The target is a protein dehydratase from Rhodospirillales.

Target sequence: MGQTVSKEAYLAMQGEEMAAGSWFHIDQARINQFADATGDHQFIHVDTERAAATPFGTTIAHGFLSLSLLPHLNAEISVKPENVAMQINYGLNKVRFINPVKVGSDVRVRNKILSIEEKGPGRLLITTEVTMDIKGEERPAFIAETLTMTVLEDG

Starting nanobody, numbered sequentially along the chain: QVQLVESGGGLVRPGGSLRLSCAASGSTIENFVLGWYRQAPGKQRELVARIFPDGRTNYADSVKGRFTISRDNAKNAVYLQMNSLKPEDTAVYYCNAADVFDDDGDYWGQGTQVTVSS

Computed backbone of the complex, before any changes:
């Protein structure tokens, strides 16, 4: 699933869009675990009866739950240079939550490498546009611009 | 702003030893990737050794078994023990520290001369 290439080949991938990942199912148990981990027990996430009475008709995942899946979902479709010593979730330039993810939905990610910048010997800053699709929906769950710091063993 | 100051360079005969030190100020370096690079006259700067926050190390093939990089986070310092020195080790040695949580955080010392000569 993931792919490893030479440093030179990796740098040449700026602007490349990766194939979409596999569908990942979001159930109530996962939403409840995220609520417990974060303390965000707003009724729209965890109270099935009250959520059913809203325009959504059901509970929805936290926007941040959807975002937090990126390390897992990106692993399937990622390309890495050889000899990686460290990869750091450096941050995000932006994220927009667009469409709520209802319980029982399937989501997937699509990635486009916007830039790869060498910040020092063997230190690469990768900017990636990530889109999370919701199966059967035209509008994505979110669009984000993520930053990854990759440190190579040899520089 | 991190500043790096190297010391311990000098003249040594072939087969001798030197210990280079690099003191950092302006930030703790516990989470930094640290390294030693060298540049001989007319040549490009080359990696000698790196040490990662988790303690893993990487060495140039030409120095493996002879040089040892180490870090002392309490003293905010990185060291290079150089044994069995050869004339081809003659170069200016530079300390490098990189803050992996700051994309602009790549710092270099001014260098210390190492000369291996009979």
């Amino acid at each position: 699933m993931g792919q490893t290439v030479s440093k030179e080949a990796y740098l040449a991938m700026q602007g490349e869009e990766m194939a979409a990942g596999s569908w990942f199912h979001i159930d109530q148990a996962r939403i409840n675990q995220f609520a417990d981990a974060t303390g965000d027990h707003q009724f729209i996430h965890v109270d099935t009866e009250r959520a059913a009475a809203t325009p959504f008709g059901t509970t929805i995942a936290h926007g941040f739950l959807s975002l937090s899946l990126l390390p897992h979902l990106n692993a399937e479709i990622s390309v890495k240079p050889e000899n990686v010593a460290m990869q750091i979730n450096y941050g995000l330039n932006k994220v927009r939550f667009i469409n709520p993810v209802k319980v029982g939905s399937d989501v997937r990610v699509r990635n486009k490498i916007l830039s790869i910048e060498e910040k020092g010997p063997g230190r690469l800053l990768i900017t990636t546009e990530v889109t999370m699709d919701i199966k059967g929906e035209e509008r994505p769950a979110f669009i984000a611009e993520t930053l990854t710091m990759t440190v190579l063993e040899d520089g | 702003q991190v500043q790096l100051v190297e010391s311990g360079g000098g003249l040594v005969r072939p087969g001798g030893s030197l210990r280079l030190s690099c003191a950092a100020s302006g930030s703790t370096i516990e989470n930094f990737v640290l390294g030693w690079y060298r540049q001989a006259p007319g040549k490009q700067r080359e990696l000698v050794a790196r040490i990662f926050p988790d303690g893993r190390t990487n060495y140039a093939d030409s120095v493996k078994g002879r040089f040892t990089i180490s870090r002392d986070n309490a003293k905010n310092a990185v060291y290079l023990q150089m044994n069995s020195l050869k004339p081809e080790d003659t170069a200016v040695y530079y300390c490098n520290a990189a803050d992996v949580f700051d994309d602009d955080g790549d710092y270099w010392g001014q260098g210390t001369q190492v000369t291996v000569s009979s």

All structures and binding effects described here come from computation, and none is an experimental measurement.

## Design 1: A98G

Problem: What happens when A98, in the binder's CDR3, becomes glycine?

Solution: A98G is predicted to destabilize the complex. Alanine's methyl group rests against target R123, which glycine only grazes. New contacts form elsewhere, including a backbone hydrogen bond from binder D99 to R123, but binder D103 loses its salt bridge to target K119 and a hydrogen bond to target Y90. The methyl may help hold this version of the loop in place. The starting nanobody remains the current lead.

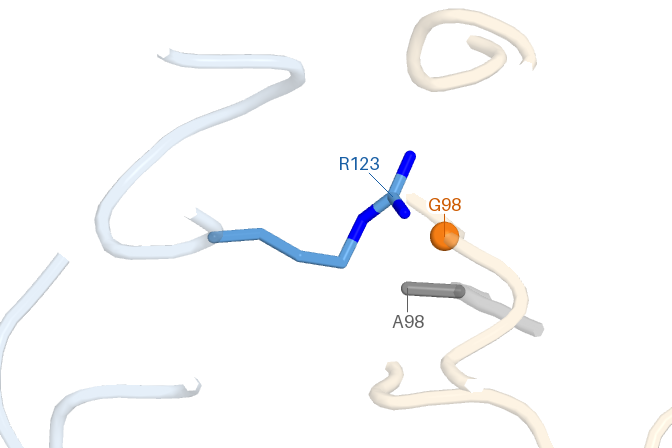
A98G beside target R123, with the old side chain in gray, the new one in orange and target residues in blue. In every panel, a dashed line is a polar contact in that particular model; the text goes by what most predictions agree on, which may be fewer bonds.

## Design 2: R50N

Problem: How does the binder respond to R50N in CDR2?

Solution: Computed binding drops sharply, and the change is discarded. R50 hydrogen-bonds to the backbone of target P121 and L152, linking two separate stretches of the chain. With asparagine, no reliable bound arrangement emerges. A short, neutral side chain probably cannot span the gap as arginine does.

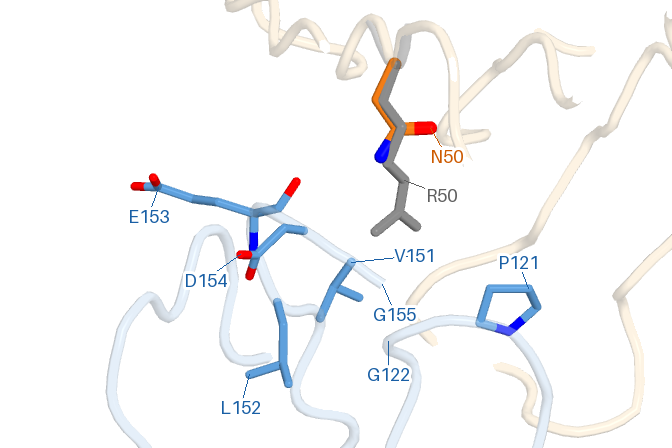
R50N laid onto the earlier design's pose, near target P121, G122 and V151 through G155.

## Design 3: R50I, F52Y, G105K

Problem: What is the joint effect of R50I and F52Y in CDR2 and G105K in CDR3?

Solution: The trio is predicted to destabilize the complex severely, leaving its geometry uncertain. In the current lead, F52 lies against target A85, M86 and E153, while G105 only brushes target R123. Isoleucine's side chain cannot make the hydrogen bonds of R50, a plausible cause given design 2, but the other two changes may share the blame. None is kept.

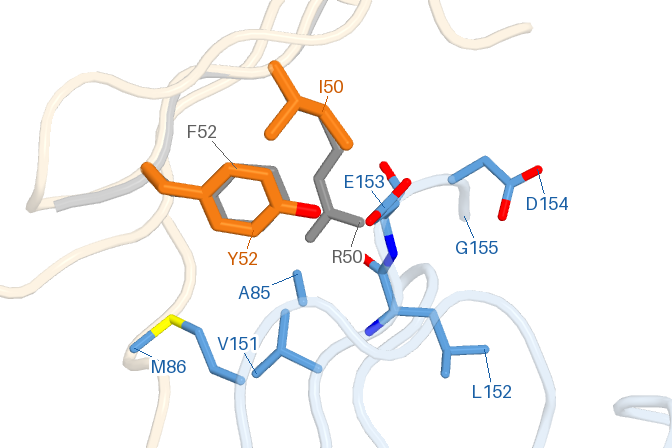
R50I and F52Y laid onto the earlier design's pose, near target A85, M86 and V151 through G155.

## Design 4: N58Y

Problem: What does a tyrosine in place of CDR2's N58 do?

Solution: Computed binding goes up. Asparagine makes a hydrogen bond to the backbone of target E153, whereas tyrosine lies against both E153 and D154. Even charged residues offer carbon atoms for a ring to cover, and this broader contact seems to outweigh the lost bond. The design carrying N58Y becomes the current lead.

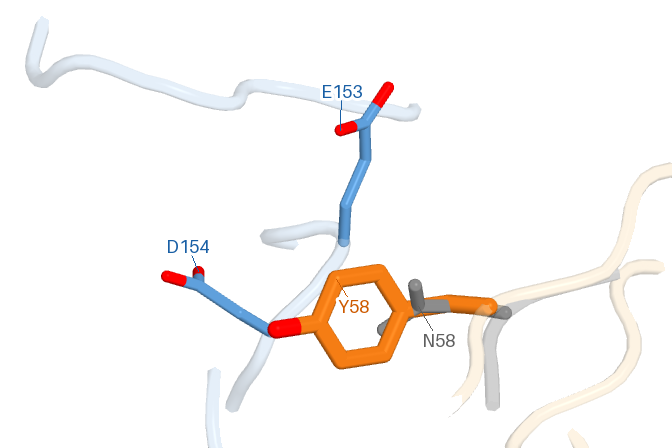
N58Y with target E153 and D154.

## Design 5: R56I

Problem: How does the current lead fare with R56I, also in CDR2?

Solution: This change is predicted to destabilize the complex and is dropped. Arginine hydrogen-bonds to the backbone of target A85, but isoleucine finds no lasting partner. Nearby, binder P53 lets go of target M86, and binder F52 trades target E153 for M86 and V151. The arginine likely pins down this edge of the interface.

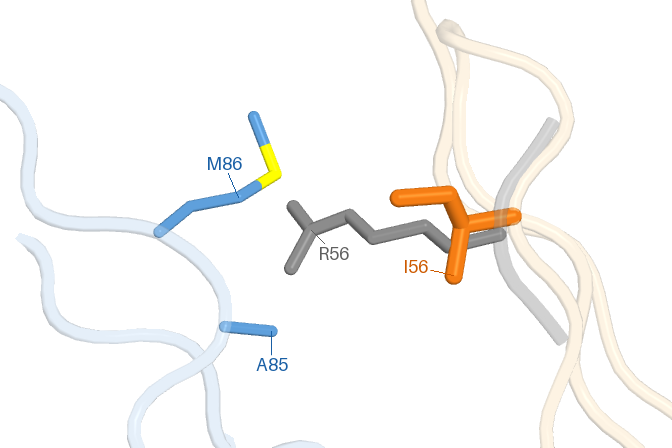
R56I with target A85 and M86.

## Design 6: P53I, D103P, D106Y

Problem: What follows from combining P53I in CDR2 with D103P and D106Y in CDR3?

Solution: Computed binding goes down, so the current lead stands. I53 touches target M86 just as proline does. P103 stays against target Y90 and L125 and makes a backbone bond to target R123, but gives up aspartate's hydrogen bonds to Y90 and salt bridge to target K119. Y106 exchanges a salt bridge with R123 for packing against target G120, P121 and R123. Binder F101 also leaves target I88. The lost contacts may outweigh the gains, though no single change can be held responsible.

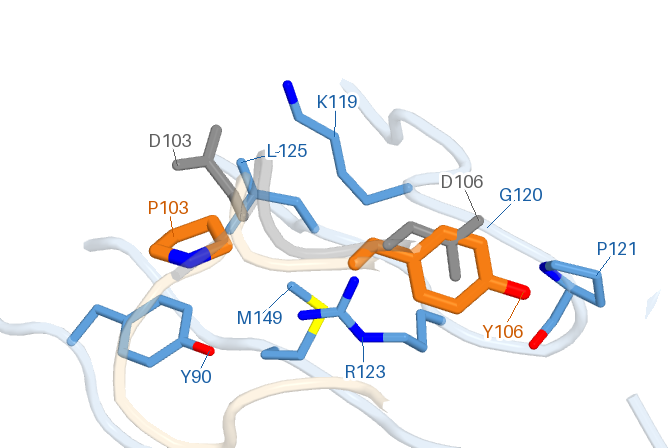
D103P and D106Y with target Y90, K119, G120, P121, R123, L125 and M149.

## Design 7: F101I

Problem: What if F101 in CDR3 becomes another hydrophobic residue, isoleucine?

Solution: A large destabilization of the complex is predicted, and F101 stays. Its ring sits against target I88. Isoleucine loses that contact and instead forms a backbone hydrogen bond with target Y90. Binder P53 also parts from target M86, and binder D103 from target L125. Isoleucine branches right next to the backbone, which may reshape the loop and keep it from covering I88.

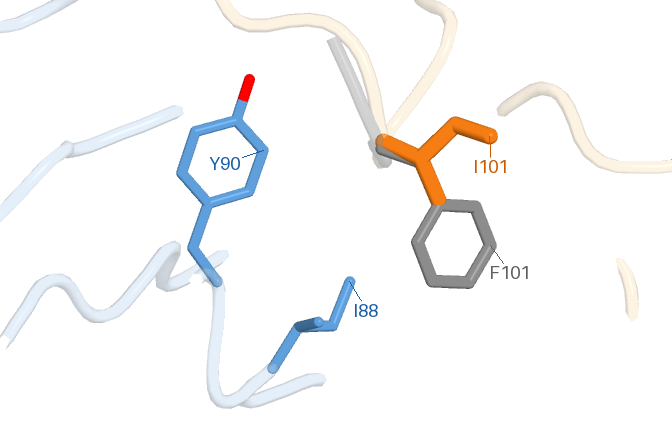
F101I with target I88 and Y90.

## Design 8: A98Q

Problem: How does glutamine at CDR3 position 98 compare with alanine?

Solution: Computed binding holds steady. Q98 keeps the contact with target R123 and adds a hydrogen bond to the backbone of target P121. Binder D99 and D102 gain backbone bonds to R123, while binder D106 loses its salt bridge to it. There is evidently room for a longer side chain, but gains and losses seem to cancel. The current lead keeps alanine.

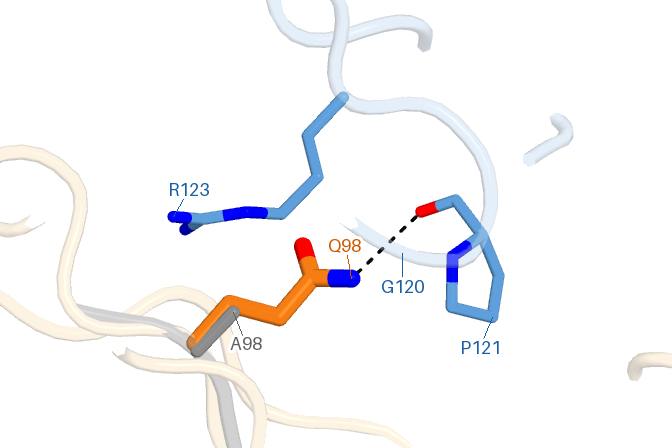
A98Q with target G120, P121 and R123.

## Design 9: F32S, D99Y, D103E

Problem: What comes of F32S in CDR1 together with D99Y and D103E in CDR3?

Solution: The predicted stability of the complex is essentially unchanged, and the set is not adopted. Position 32 has no consistent target contact before or after, and position 99 only skims target R123. E103 retains the backbone bond to target Y90 and the salt bridge to target K119, but lacks aspartate's other hydrogen bond to Y90. Binder V100 leaves target I88, and the salt bridge from binder D106 to R123 breaks. A neutral total can hide opposing effects.

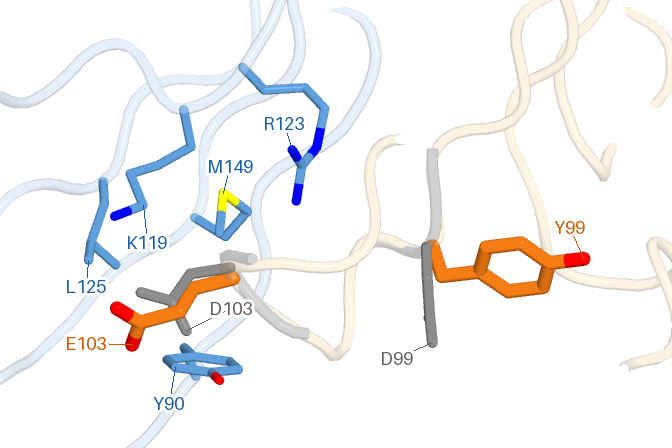
D103E and D99Y with target Y90, K119, R123, L125 and M149.

## Design 10: G105A

Problem: What does adding a methyl group in CDR3, through G105A, do?

Solution: It leaves computed binding about where it was. Alanine, like glycine, makes only glancing contact with target R123, although neighboring binder D106 now packs against that residue. The methyl appears to have little to bury itself against, and G105 is retained.

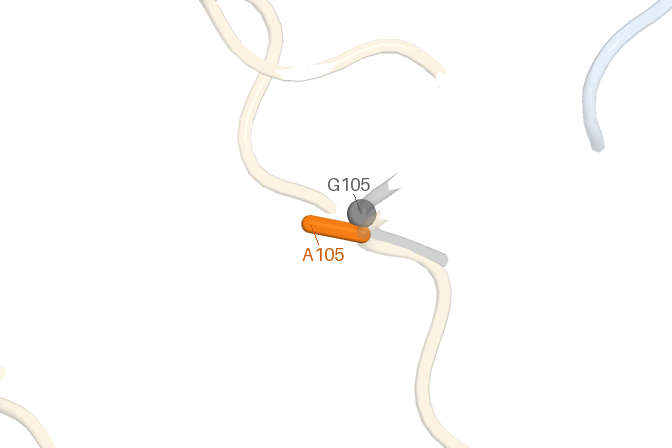
G105A, with no target residue close enough to be drawn.

## Design 11: D103E

Problem: What is the effect of the CDR3 change D103E on its own?

Solution: D103E is predicted to stabilize the complex and joins N58Y in the current lead. Glutamate preserves the backbone bond to target Y90, the salt bridge to target K119, and packing against both of them and target L125. It loses the other hydrogen bond to Y90 and gains a backbone bond to target R123. Its extra carbon may let the loop settle more comfortably, despite bringing its charge near the similarly negative target E117. In design 9, the accompanying changes apparently masked this benefit.

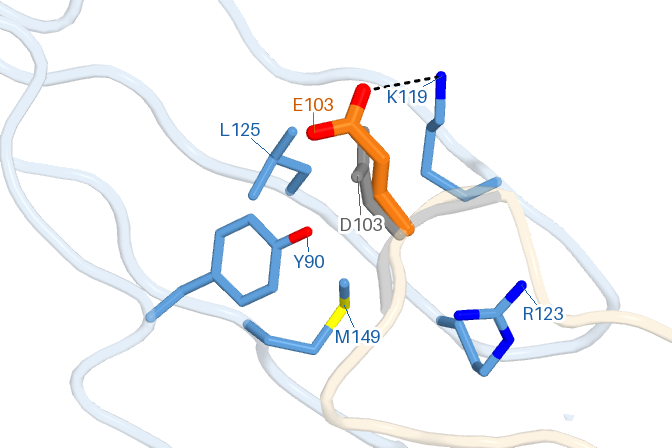
D103E with target Y90, K119, R123, L125 and M149.

## Design 12: E30D, F52M, A98G

Problem: How do E30D in CDR1, F52M in CDR2 and A98G in CDR3 act together?

Solution: Computed binding rises, and all three enter the current lead. Position 30 stays clear of the target. M52 keeps phenylalanine's contact with target A85 and moves from target E153 to V151, a hydrophobic partner suited to flexible methionine. Binder V33 also reaches V151, while binder R50 adds a bond to the E153 backbone and contact with target D154.

G98 again nearly loses touch with target R123, binder E103 loses its backbone bond to R123, and binder D104 loses its salt bridge to target K119. Closer packing around V151 could explain the net gain, but credit cannot be assigned to one change. A98G was unfavorable alone in design 1, so its cost is either offset or absent here.

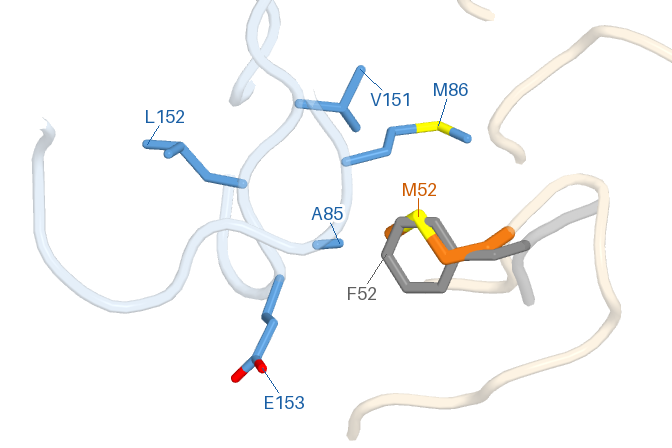
F52M with target A85, M86, V151, L152 and E153.

## Design 13: E103P

Problem: What happens when proline replaces E103 in CDR3?

Solution: The swap is predicted to destabilize the complex, so glutamate stays. Proline packs against target Y90, K119 and L125 and even adds M149, yet loses the backbone bond to Y90 and the salt bridge to K119. Binder D104 and D106 regain salt bridges to K119 and target R123, respectively. Proline has no backbone NH to donate and restricts the loop's shape, which probably matters more than its extra packing.

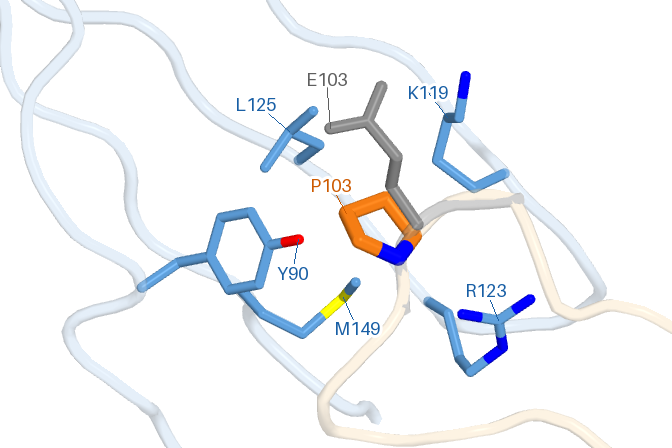
E103P with target Y90, K119, R123, L125 and M149.

## Design 14: D102G

Problem: How does the current lead respond to D102G in CDR3?

Solution: Computed binding falls steeply, and the change is rejected. Both residues make the same backbone bond to target R123, so their direct contacts do not explain the drop. Around them, binder E103 loses its backbone bond to target Y90, binder F101 picks one up, and binder N96 leaves target P121. Aspartate may help set a loop shape that flexible glycine cannot hold.

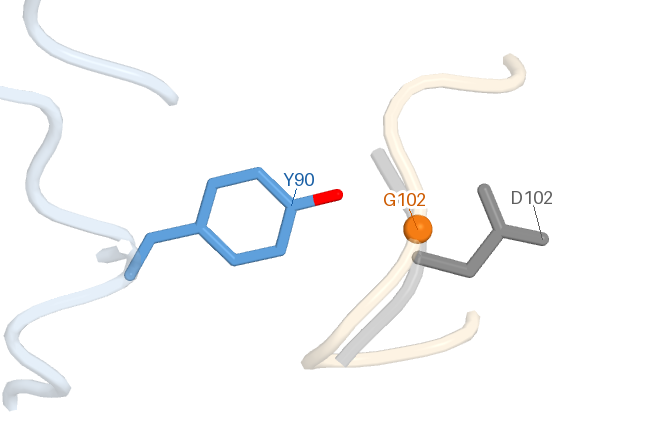
D102G with target Y90.

## Design 15: F101L

Problem: What does leucine do in place of F101 in CDR3?

Solution: The complex is predicted to be about as stable as before. Leucine sits against target I88 just as phenylalanine does, so an aromatic ring seems unnecessary. Both branch one carbon farther from the backbone than the isoleucine of design 7, suggesting that shape matters as well as hydrophobicity. With no clear gain, F101 remains.

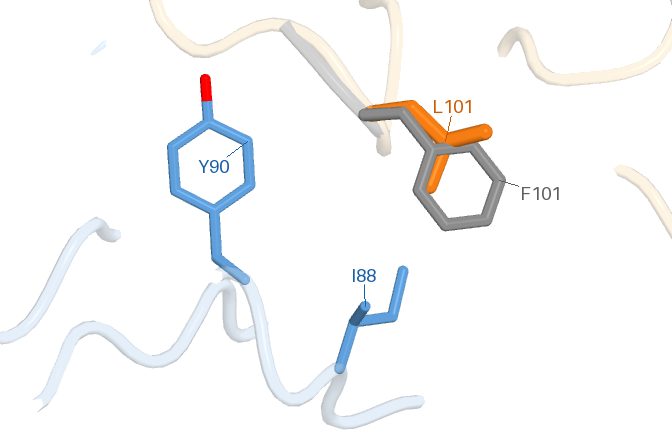
F101L with target I88 and Y90.

## Design 16: E103A

Problem: What results from trimming CDR3's E103 to alanine?

Solution: Computed binding barely moves, and the current lead is unchanged. Alanine gives up the salt bridge to target K119 and packing on target Y90 and L125, but keeps the backbone bond to Y90 and adds one to target R123. Binder D104 and D106 form salt bridges to K119 and R123, as they do with proline in design 13. The contrast suggests that the backbone bond to Y90 matters more here than the charge.

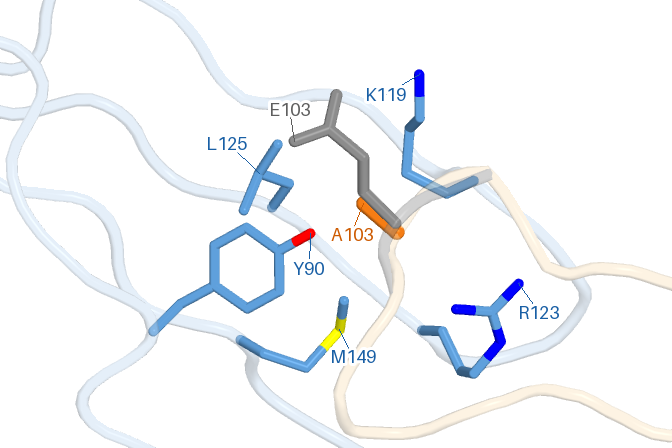
E103A with target Y90, K119, R123, L125 and M149.

## Design 17: D106N

Problem: What is the effect of removing a CDR3 charge with D106N?

Solution: No appreciable shift in the stability of the complex is predicted. In the current lead, D106 rests against target G120 without a salt bridge, and similarly sized asparagine does the same. The charge therefore seems dispensable, and the change is not carried forward.

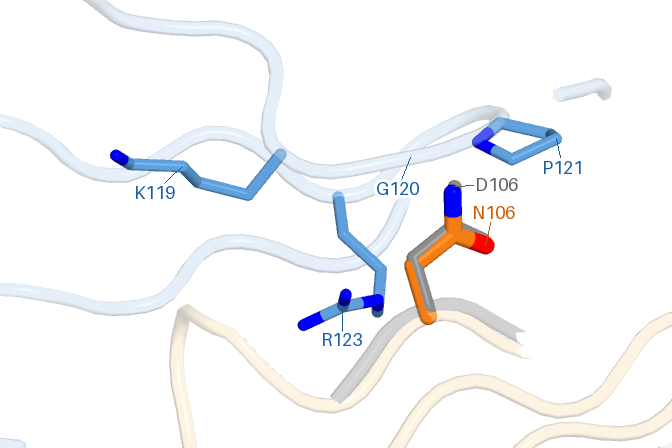
D106N with target K119, G120, P121 and R123.

## What the predictions favor

The best design overall is design 12, which carries E30D, F52M, N58Y, A98G and D103E. Its computed binding is far above that of the starting nanobody, and its interface is modelled with confidence.

Final sequence: QVQLVESGGGLVRPGGSLRLSCAASGSTIDNFVLGWYRQAPGKQRELVARIMPDGRTYYADSVKGRFTISRDNAKNAVYLQMNSLKPEDTAVYYCNAGDVFDEDGDYWGQGTQVTVSS

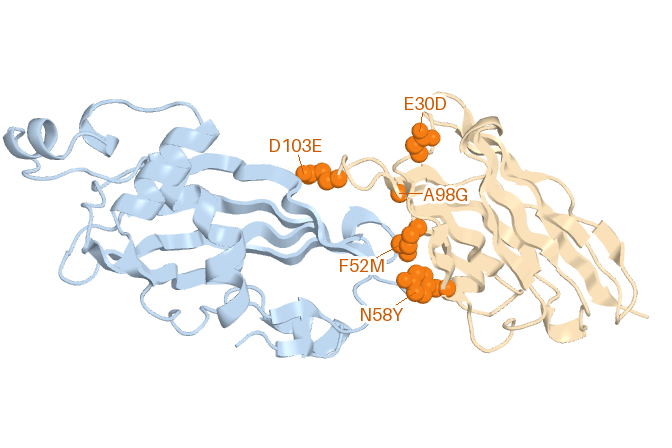
The whole final complex, with the target in pale blue, the binder in pale orange and side chains that differ from the start as orange spheres.

In CDR2, the predictions favor arginines that reach exposed target backbone: R50 for P121, L152 and E153, and R56 for A85. They also favor tyrosine at binder position 58, against target E153. Binder M52, V33 and V100 supply hydrophobic cover for target V151, though their individual contributions are untested, and framework Y37 and W108 rest on target P121.

In CDR3, the predictions favor phenylalanine or leucine at 101 to cover target I88, aspartate over glycine at 102, and a residue at 103 that preserves the backbone bond to target Y90. Glutamate does better there than aspartate, and alanine is tolerated when neighboring acids can pair with target K119 and R123. Positions 105 and 106 accept modest changes, while glycine at 98 is supported only in combination.

The changes to avoid are those that remove either CDR2 arginine or appear to disturb the shape of CDR3: isoleucine at 101, glycine at 102 and proline at 103.